# Fitting a helical minibinder to a DUF4258 domain-containing protein

The binder covers a mixed surface on its target, a DUF4258 domain-containing protein. Strands supply hydrophobic side chains, while charged and polar groups lie among them and on a neighboring helix and loops.

The target sequence: MLVYIEVLSKLGQQIRTTKRHWDAIVGKHESVTGLEEQVKETLRNPAYVRLSKEDKAVYLYYAPYGGYFLCVVCRHLNGDGFIITAYLTDKIKKGVTVYETD

The starting design, an 80-residue minibinder: QIAQLIKEAASLLKRIKKIASSPEEKKRWSKLQFYFEFLLFEIKSSGDLDDPEFRKEIESDLKEIKKRLIALEKDVKANQ

The target's nonpolar groups here include Leu77, Phe82, Ile84 and the N-terminal Met1. Its Arg16 lies on a strand, Asp80 in a loop, and Arg20 and His21 on the helix. The binder meets them mainly with helix 2, assisted by helix 3.

All structures and outcomes here come from computation, with no measured affinities behind them. Each trial makes one or more swaps in the current lead, the best design so far, and is judged against it.

## Helix 2 across the target's strands and helix

Trial 1. The Y35D change is predicted to be neutral for binding. The binder's Tyr35 rests against target Met1, whereas the shorter Asp35 hardly reaches it, suggesting that the ring is dispensable here. The starting design remains the current lead.

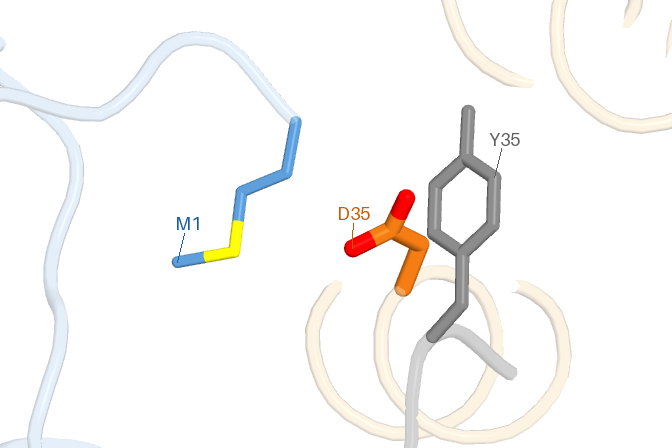
Y35D beside target Met1, with the old side chain gray, the new one orange and the target's residues blue. Throughout, dashed lines are the polar contacts of just the one model drawn; the description keeps to bonds found in a majority of the models.

Trial 2. Consider F34T, which tends to improve modelled binding. The binder's Phe34 touches target Met1, Arg16, Leu77, Asp80, Gly81 and Phe82, while Thr34 keeps only Leu77, Asp80 and Gly81. Hydrogen bonds appear from binder Ser30 to target Asp80 and from binder Tyr35 to the target's Met1 backbone. A smaller side chain may let its neighbors settle more comfortably. F34T is carried forward.

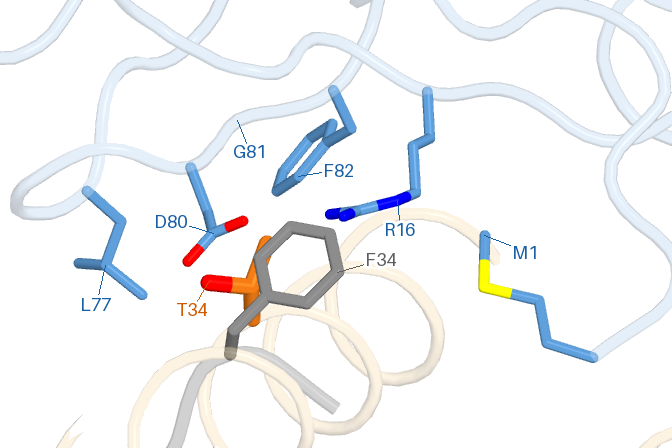
F34T among target Arg16, Leu77, Asp80 and Gly81.

Trial 3. The predicted outcome of F41Y/S46D is a large loss of binding to the target. Binder Tyr41 still meets target His21 and Phe82 but loses Ile84, while binder Asp46 gains a hydrogen bond to that histidine. Target Met1 loses its hydrogen bond with binder Tyr35 and its contact with binder Phe38. The added hydroxyl may suit a hydrophobic patch poorly, though the swaps are not tested separately. Neither is kept.

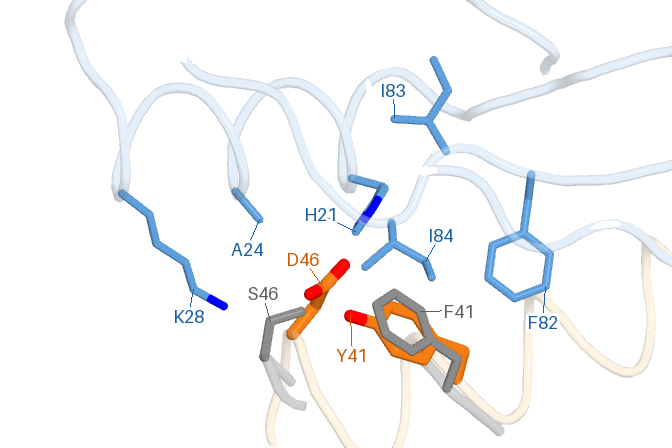
F41Y/S46D near target His21, Ala24, Phe82 and Ile84.

Trial 4. K31R/Y35D likely favors complex formation, by a large computed margin. Like the lysine before it, binder Arg31 lies near the positive target Arg16. However, it also packs against that residue, makes a backbone hydrogen bond with it, and forms a salt bridge to target Glu6. Binder Asp35 gives up the hydrogen bond to target Met1 but pairs with target Arg16, plausibly easing the repulsion between the arginines. Y35D alone is neutral in the starting design, so its value may depend on its neighbors. Both swaps join the current lead.

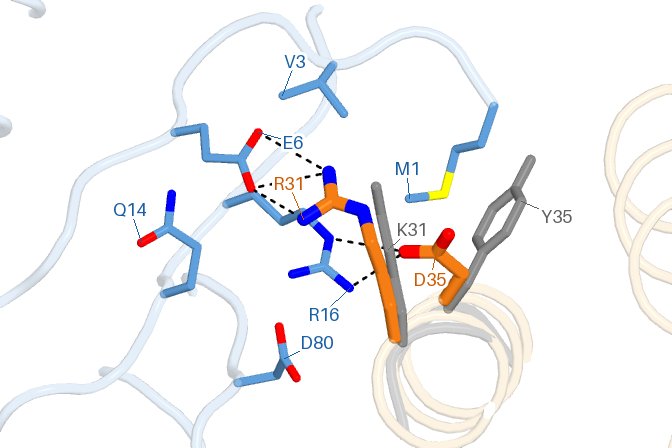
K31R/Y35D with target Met1, Glu6, Arg16 and Asp80.

Trial 5. The computed binding call for F41L/E42A against the target is a large loss. Binder Leu41 does not reach target Ile84, and binder Ala42 cannot replace glutamate's salt bridge to target Arg20. New salt bridges elsewhere, including binder Glu37 to target Arg75, apparently do not compensate. Either swap could be responsible, and both are dropped.

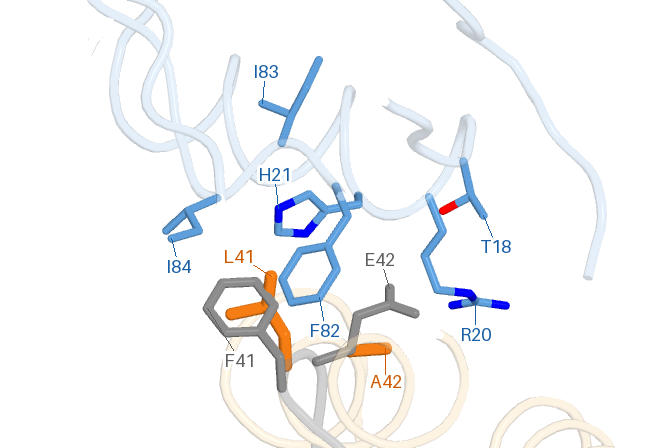
F41L/E42A facing target Arg20, His21, Phe82 and Ile84.

## Around target Arg16 and Phe82

Trial 6. The T34H change is predicted to hurt binding badly. Binder His34 adds contact with target Leu77 and a hydrogen bond to the target's Gly81 backbone. Meanwhile, binder Arg31 and Asp35 lose their salt bridges, and Arg31 loses its backbone hydrogen bond. The ring seems to gain local contacts at the expense of the adjacent charged network. Thr34 stays.

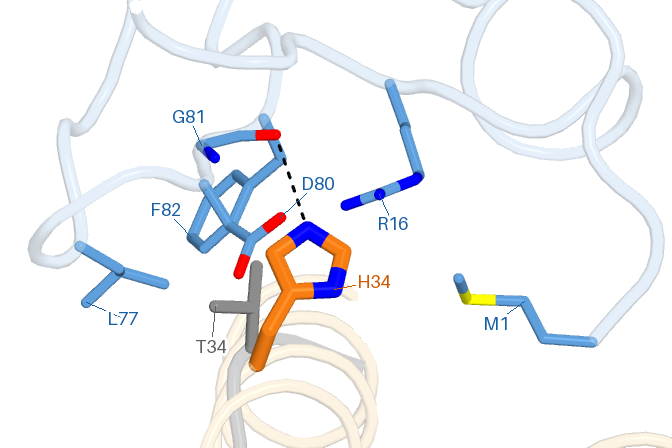
T34H beside target Arg16, Leu77, Asp80 and Gly81.

Trial 7. Consider T34V/E42D, which sharply worsens modelled binding. Binder Val34 keeps threonine's packing partners and adds target Leu77, and binder Asp42 still pairs with target Arg20. Binder Asp61 loses touch with target Met1, but the contacts do not readily explain so large a drop. The missing hydroxyl or the shorter acid could matter. Neither swap is retained.

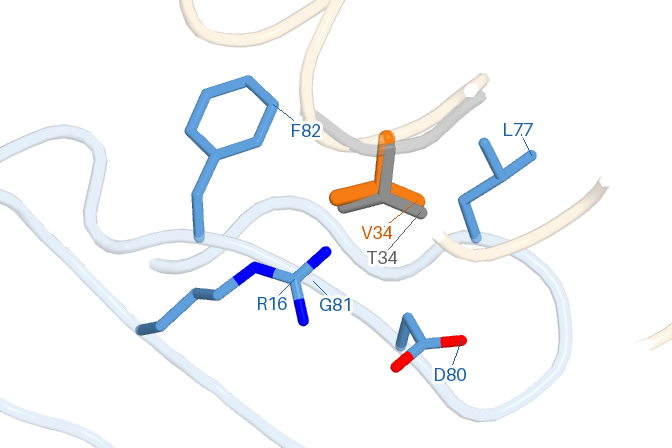
T34V near target Arg16, Leu77, Asp80 and Gly81.

Trial 8. The expected outcome of R31K/E64Y is a loss of binding. Binder Lys31 preserves the charge and the contacts with target Arg16, but lacks the salt bridge to target Glu6. On binder helix 3, Tyr64 loses glutamate's hydrogen bond to the target's Met1 backbone and finds no stable partner. Each swap removes a polar link, so the cost may be shared. The current lead stands.

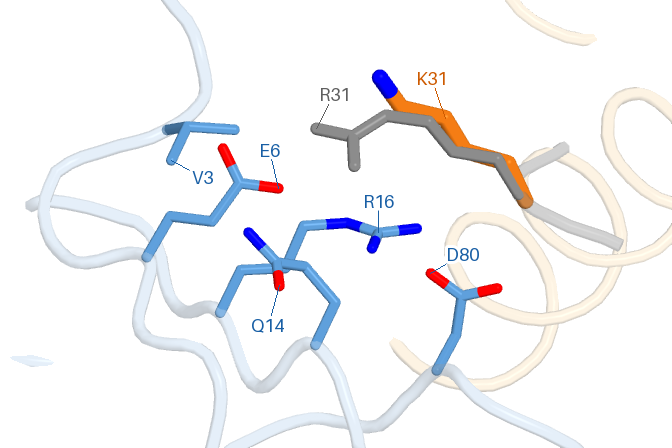
R31K with target Glu6, Gln14, Arg16 and Asp80.

Trial 9. F38W/F54L likely disfavors complex formation, and the predicted effect is large. Binder Trp38 retains phenylalanine's partners and adds target Arg16 and Thr17. On binder helix 3, Leu54 only grazes target Arg20, where Phe54 lay against it. Crowding by the indole or poorer cover of the arginine could outweigh the added contacts. The pair is discarded.

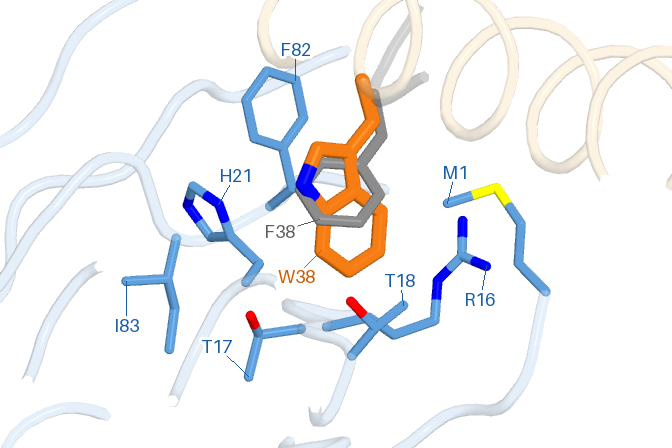
F38W among target Met1, Arg16, Thr17, Thr18, His21 and Phe82.

Trial 10. The computed binding call for F38T/I58Q is a large loss. In the current lead, binder Phe38 touches target Met1, Thr18, His21 and Phe82, while Ile58 on binder helix 3 just brushes target Arg20. The variant cannot be placed reliably on the target, so its contacts are unknown. Making both positions polar might weaken the interface or the binder's own packing. Neither swap survives.

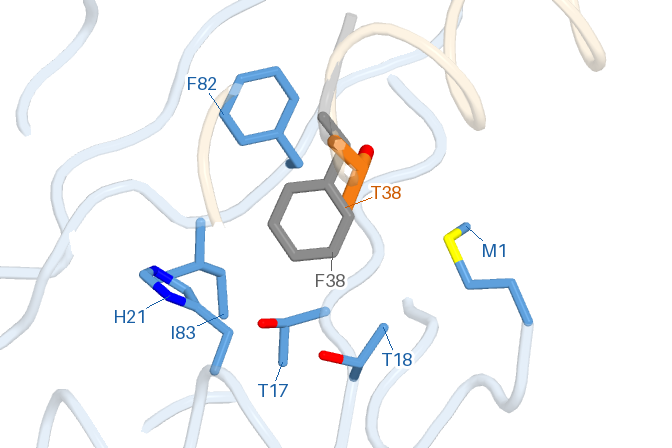
F38T shown with target Met1, Thr18, His21 and Phe82.

Trial 11. The R31Q change hurts predicted binding. Binder Gln31 keeps the backbone hydrogen bond with target Arg16, but loses the packing against it and the salt bridge to target Glu6. This single swap suggests that arginine's reach and charge are worth more than relief from a nearby like charge. Arg31 stays.

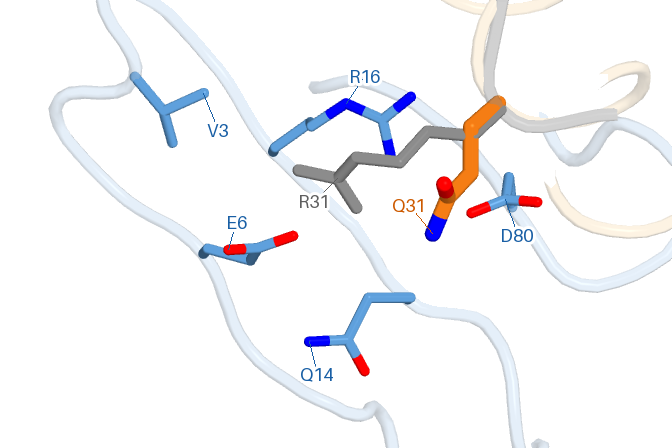
R31Q near target Glu6, Gln14 and Arg16.

Trial 12. Consider F38L/S46D, which tends to improve computed binding. Binder Leu38 keeps target Phe82 and exchanges phenylalanine's other partners for target Thr17. Where binder Ser46 had no lasting contact, Asp46 hydrogen-bonds to target His21 and touches target Ala24. Binder Glu42 also gains a hydrogen bond to target Thr18 and contact with His21, perhaps because this stretch of helix seats better. S46D also appears in the unfavorable trial 3, so credit belongs to the pair, and both swaps enter the current lead.

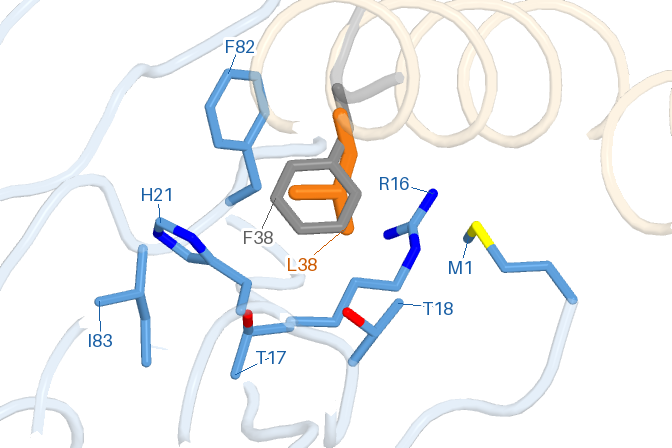
F38L among target Met1, Thr17, Thr18, His21 and Phe82.

## Target Arg20 and the N-terminus

Trial 13. The predicted outcome of E42K is a large loss of binding. Binder Glu42 accepts a hydrogen bond from target Thr18 and pairs with target Arg20, whereas Lys42 merely lies against the arginine. Binder Asp61 loses its own salt bridge to that residue too. A positive charge probably unsettles a site suited to acids, and Glu42 is retained.

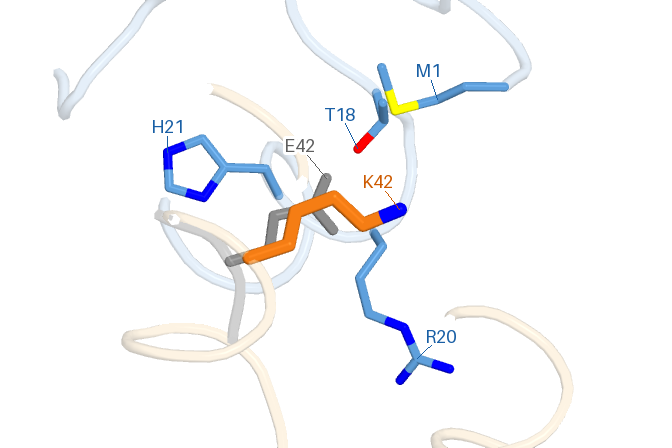
E42K facing target Thr18, Arg20 and His21.

Trial 14. L39R/E64R likely disfavors complex formation, strongly so in the model. Binder Arg39 meets target Met1, where leucine only skimmed target Arg20, and binder Arg64 loses the hydrogen bond to the Met1 backbone. The salt bridges from binder Glu42 and Asp61 to target Arg20 also vanish. The new arginines may compete for the binder's own acids. Both are dropped.

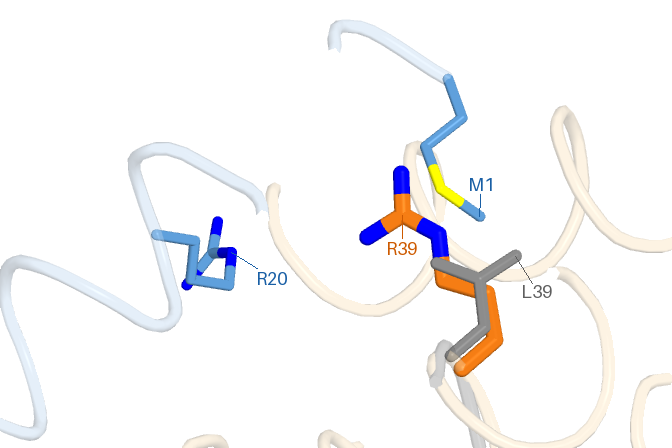
L39R with target Met1 and Arg20.

Trial 15. The modelled binding call for E37N/E42R is a large loss. Binder Asn37 retains little of glutamate's contact with target Leu77. Binder Arg42 touches target Thr18 without the former hydrogen bond, and target Arg20 loses its salt bridges to binder positions 42 and 61. This echoes the charge reversal in E42K, although E37N may contribute. The current lead is unchanged.

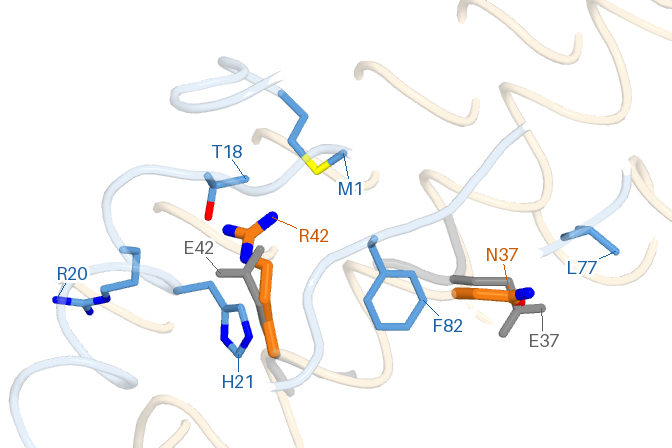
E37N/E42R near target Thr18, Arg20, Leu77 and Phe82.

Trial 16. The D61W change is expected to hurt binding severely. On binder helix 3, Trp61 still touches target Met1 but cannot form aspartate's salt bridge to target Arg20. Binder Glu42 loses its bridge as well, suggesting that the bulky, neutral ring disturbs the wider acidic cluster. Asp61 stays.

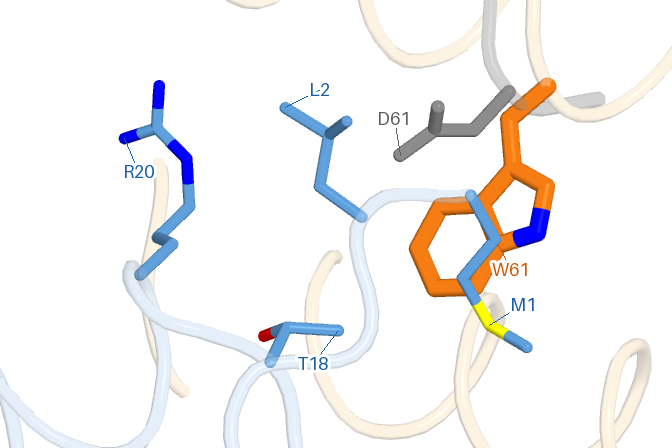
D61W beside target Met1, Leu2, Thr18 and Arg20.

## Polar contacts along helix 2

Trial 17. Consider R31Q/D46E, which greatly worsens predicted binding. Binder Gln31 again loses the salt bridge to target Glu6 and the packing against target Arg16. Binder Glu46 preserves aspartate's contacts with target His21 and Ala24. The drop exceeds that for R31Q alone in an earlier lead, but the contacts do not show why. Neither swap is kept.

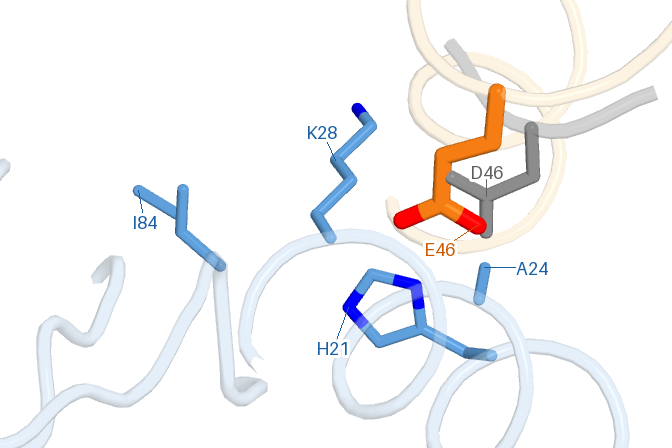
D46E near target His21, Ala24 and Lys28.

Trial 18. The computed outcome of Q33K/E42D is a large loss of binding. Binder Lys33 gives up glutamine's marginal contact with target Leu77. Binder Asp42 holds the salt bridge to target Arg20 but loses the packing and the hydrogen bond to target Thr18. Together with trial 7, this hints that length matters as well as charge, although E42D is not isolated in either. The pair is set aside.

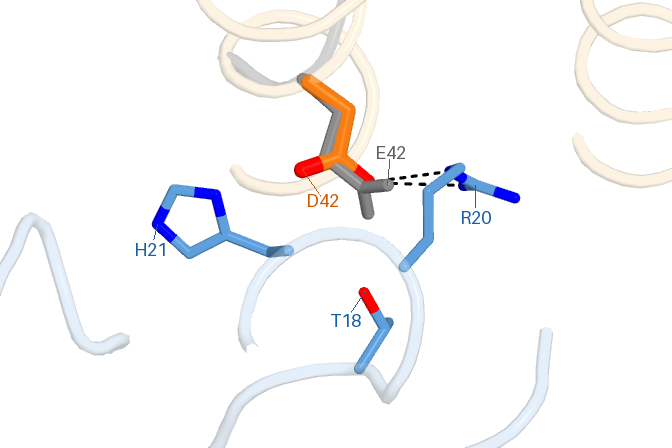
E42D facing target Thr18, Arg20 and His21.

Trial 19. R31P/F54Y likely disfavors complex formation, with a large predicted penalty. Binder Pro31 keeps only the backbone hydrogen bond with target Arg16, while binder Tyr54 covers target Arg20 as phenylalanine did. Hydrogen bonds shift along helix 2, with binder Ser30 losing target Asp80 and binder Glu42 losing target Thr18. Besides removing the bridge to target Glu6, proline may distort the helix, though F54Y could share the cost. Both are rejected.

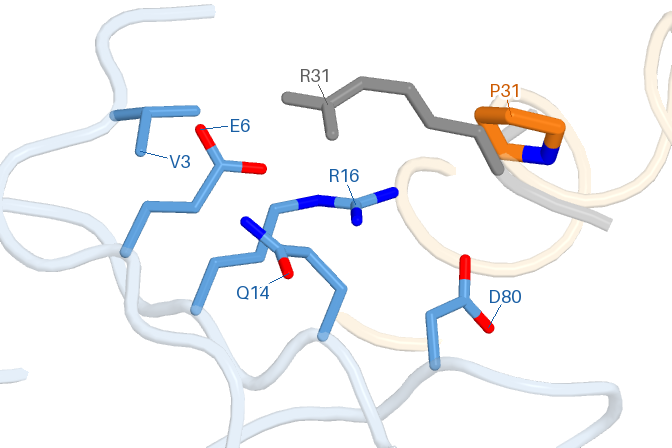
R31P with target Glu6, Gln14, Arg16 and Asp80.

## The interface as a whole

The best design overall comes from trial 12. It carries K31R/F34T/Y35D/F38L/S46D, has a confidently modelled interface, and is predicted to bind far better than the start.

Its sequence: QIAQLIKEAASLLKRIKKIASSPEEKKRWSRLQTDFELLLFEIKSDGDLDDPEFRKEIESDLKEIKKRLIALEKDVKANQ

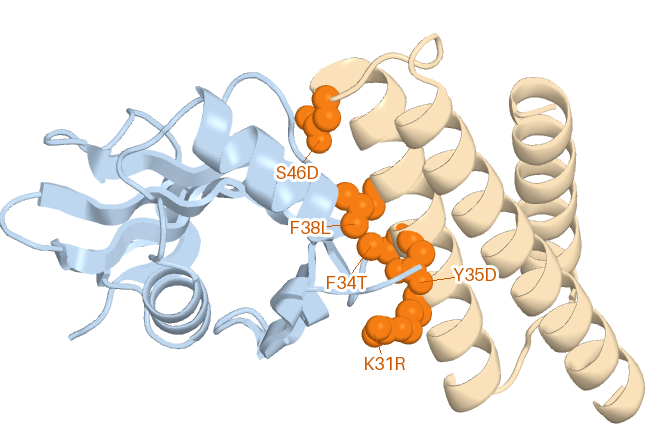
The whole final complex, with the target pale blue, the binder pale orange and the side chains that differ from the start as orange spheres.

The predictions favor charged groups on either side of a hydrophobic center. On one side, binder Arg31 reaches target Glu6 and binder Asp35 pairs with target Arg16, with a compact threonine at position 34. In the center, binder Leu38 and Phe41 cover target Phe82, and Phe41 extends to target Ile84. Leu38 is favored in combination with binder Asp46, which hydrogen-bonds to target His21. On the other side, binder Glu42 and Asp61 supply acids for target Arg20, accompanied by binder Glu57 and Phe54, while binder Glu64 holds the target's Met1 backbone.

Single swaps argue against rings at binder position 34, glutamine at 31, lysine at 42 and tryptophan at 61. Paired swaps suggest, less firmly, avoiding a shorter acid at 42, replacements for Phe41, very large or polar residues at 38, proline at 31, and added positive charge at 39 and 64. Throughout, the predictions tend to favor side chains that fit their own site while leaving their neighbors' salt bridges intact.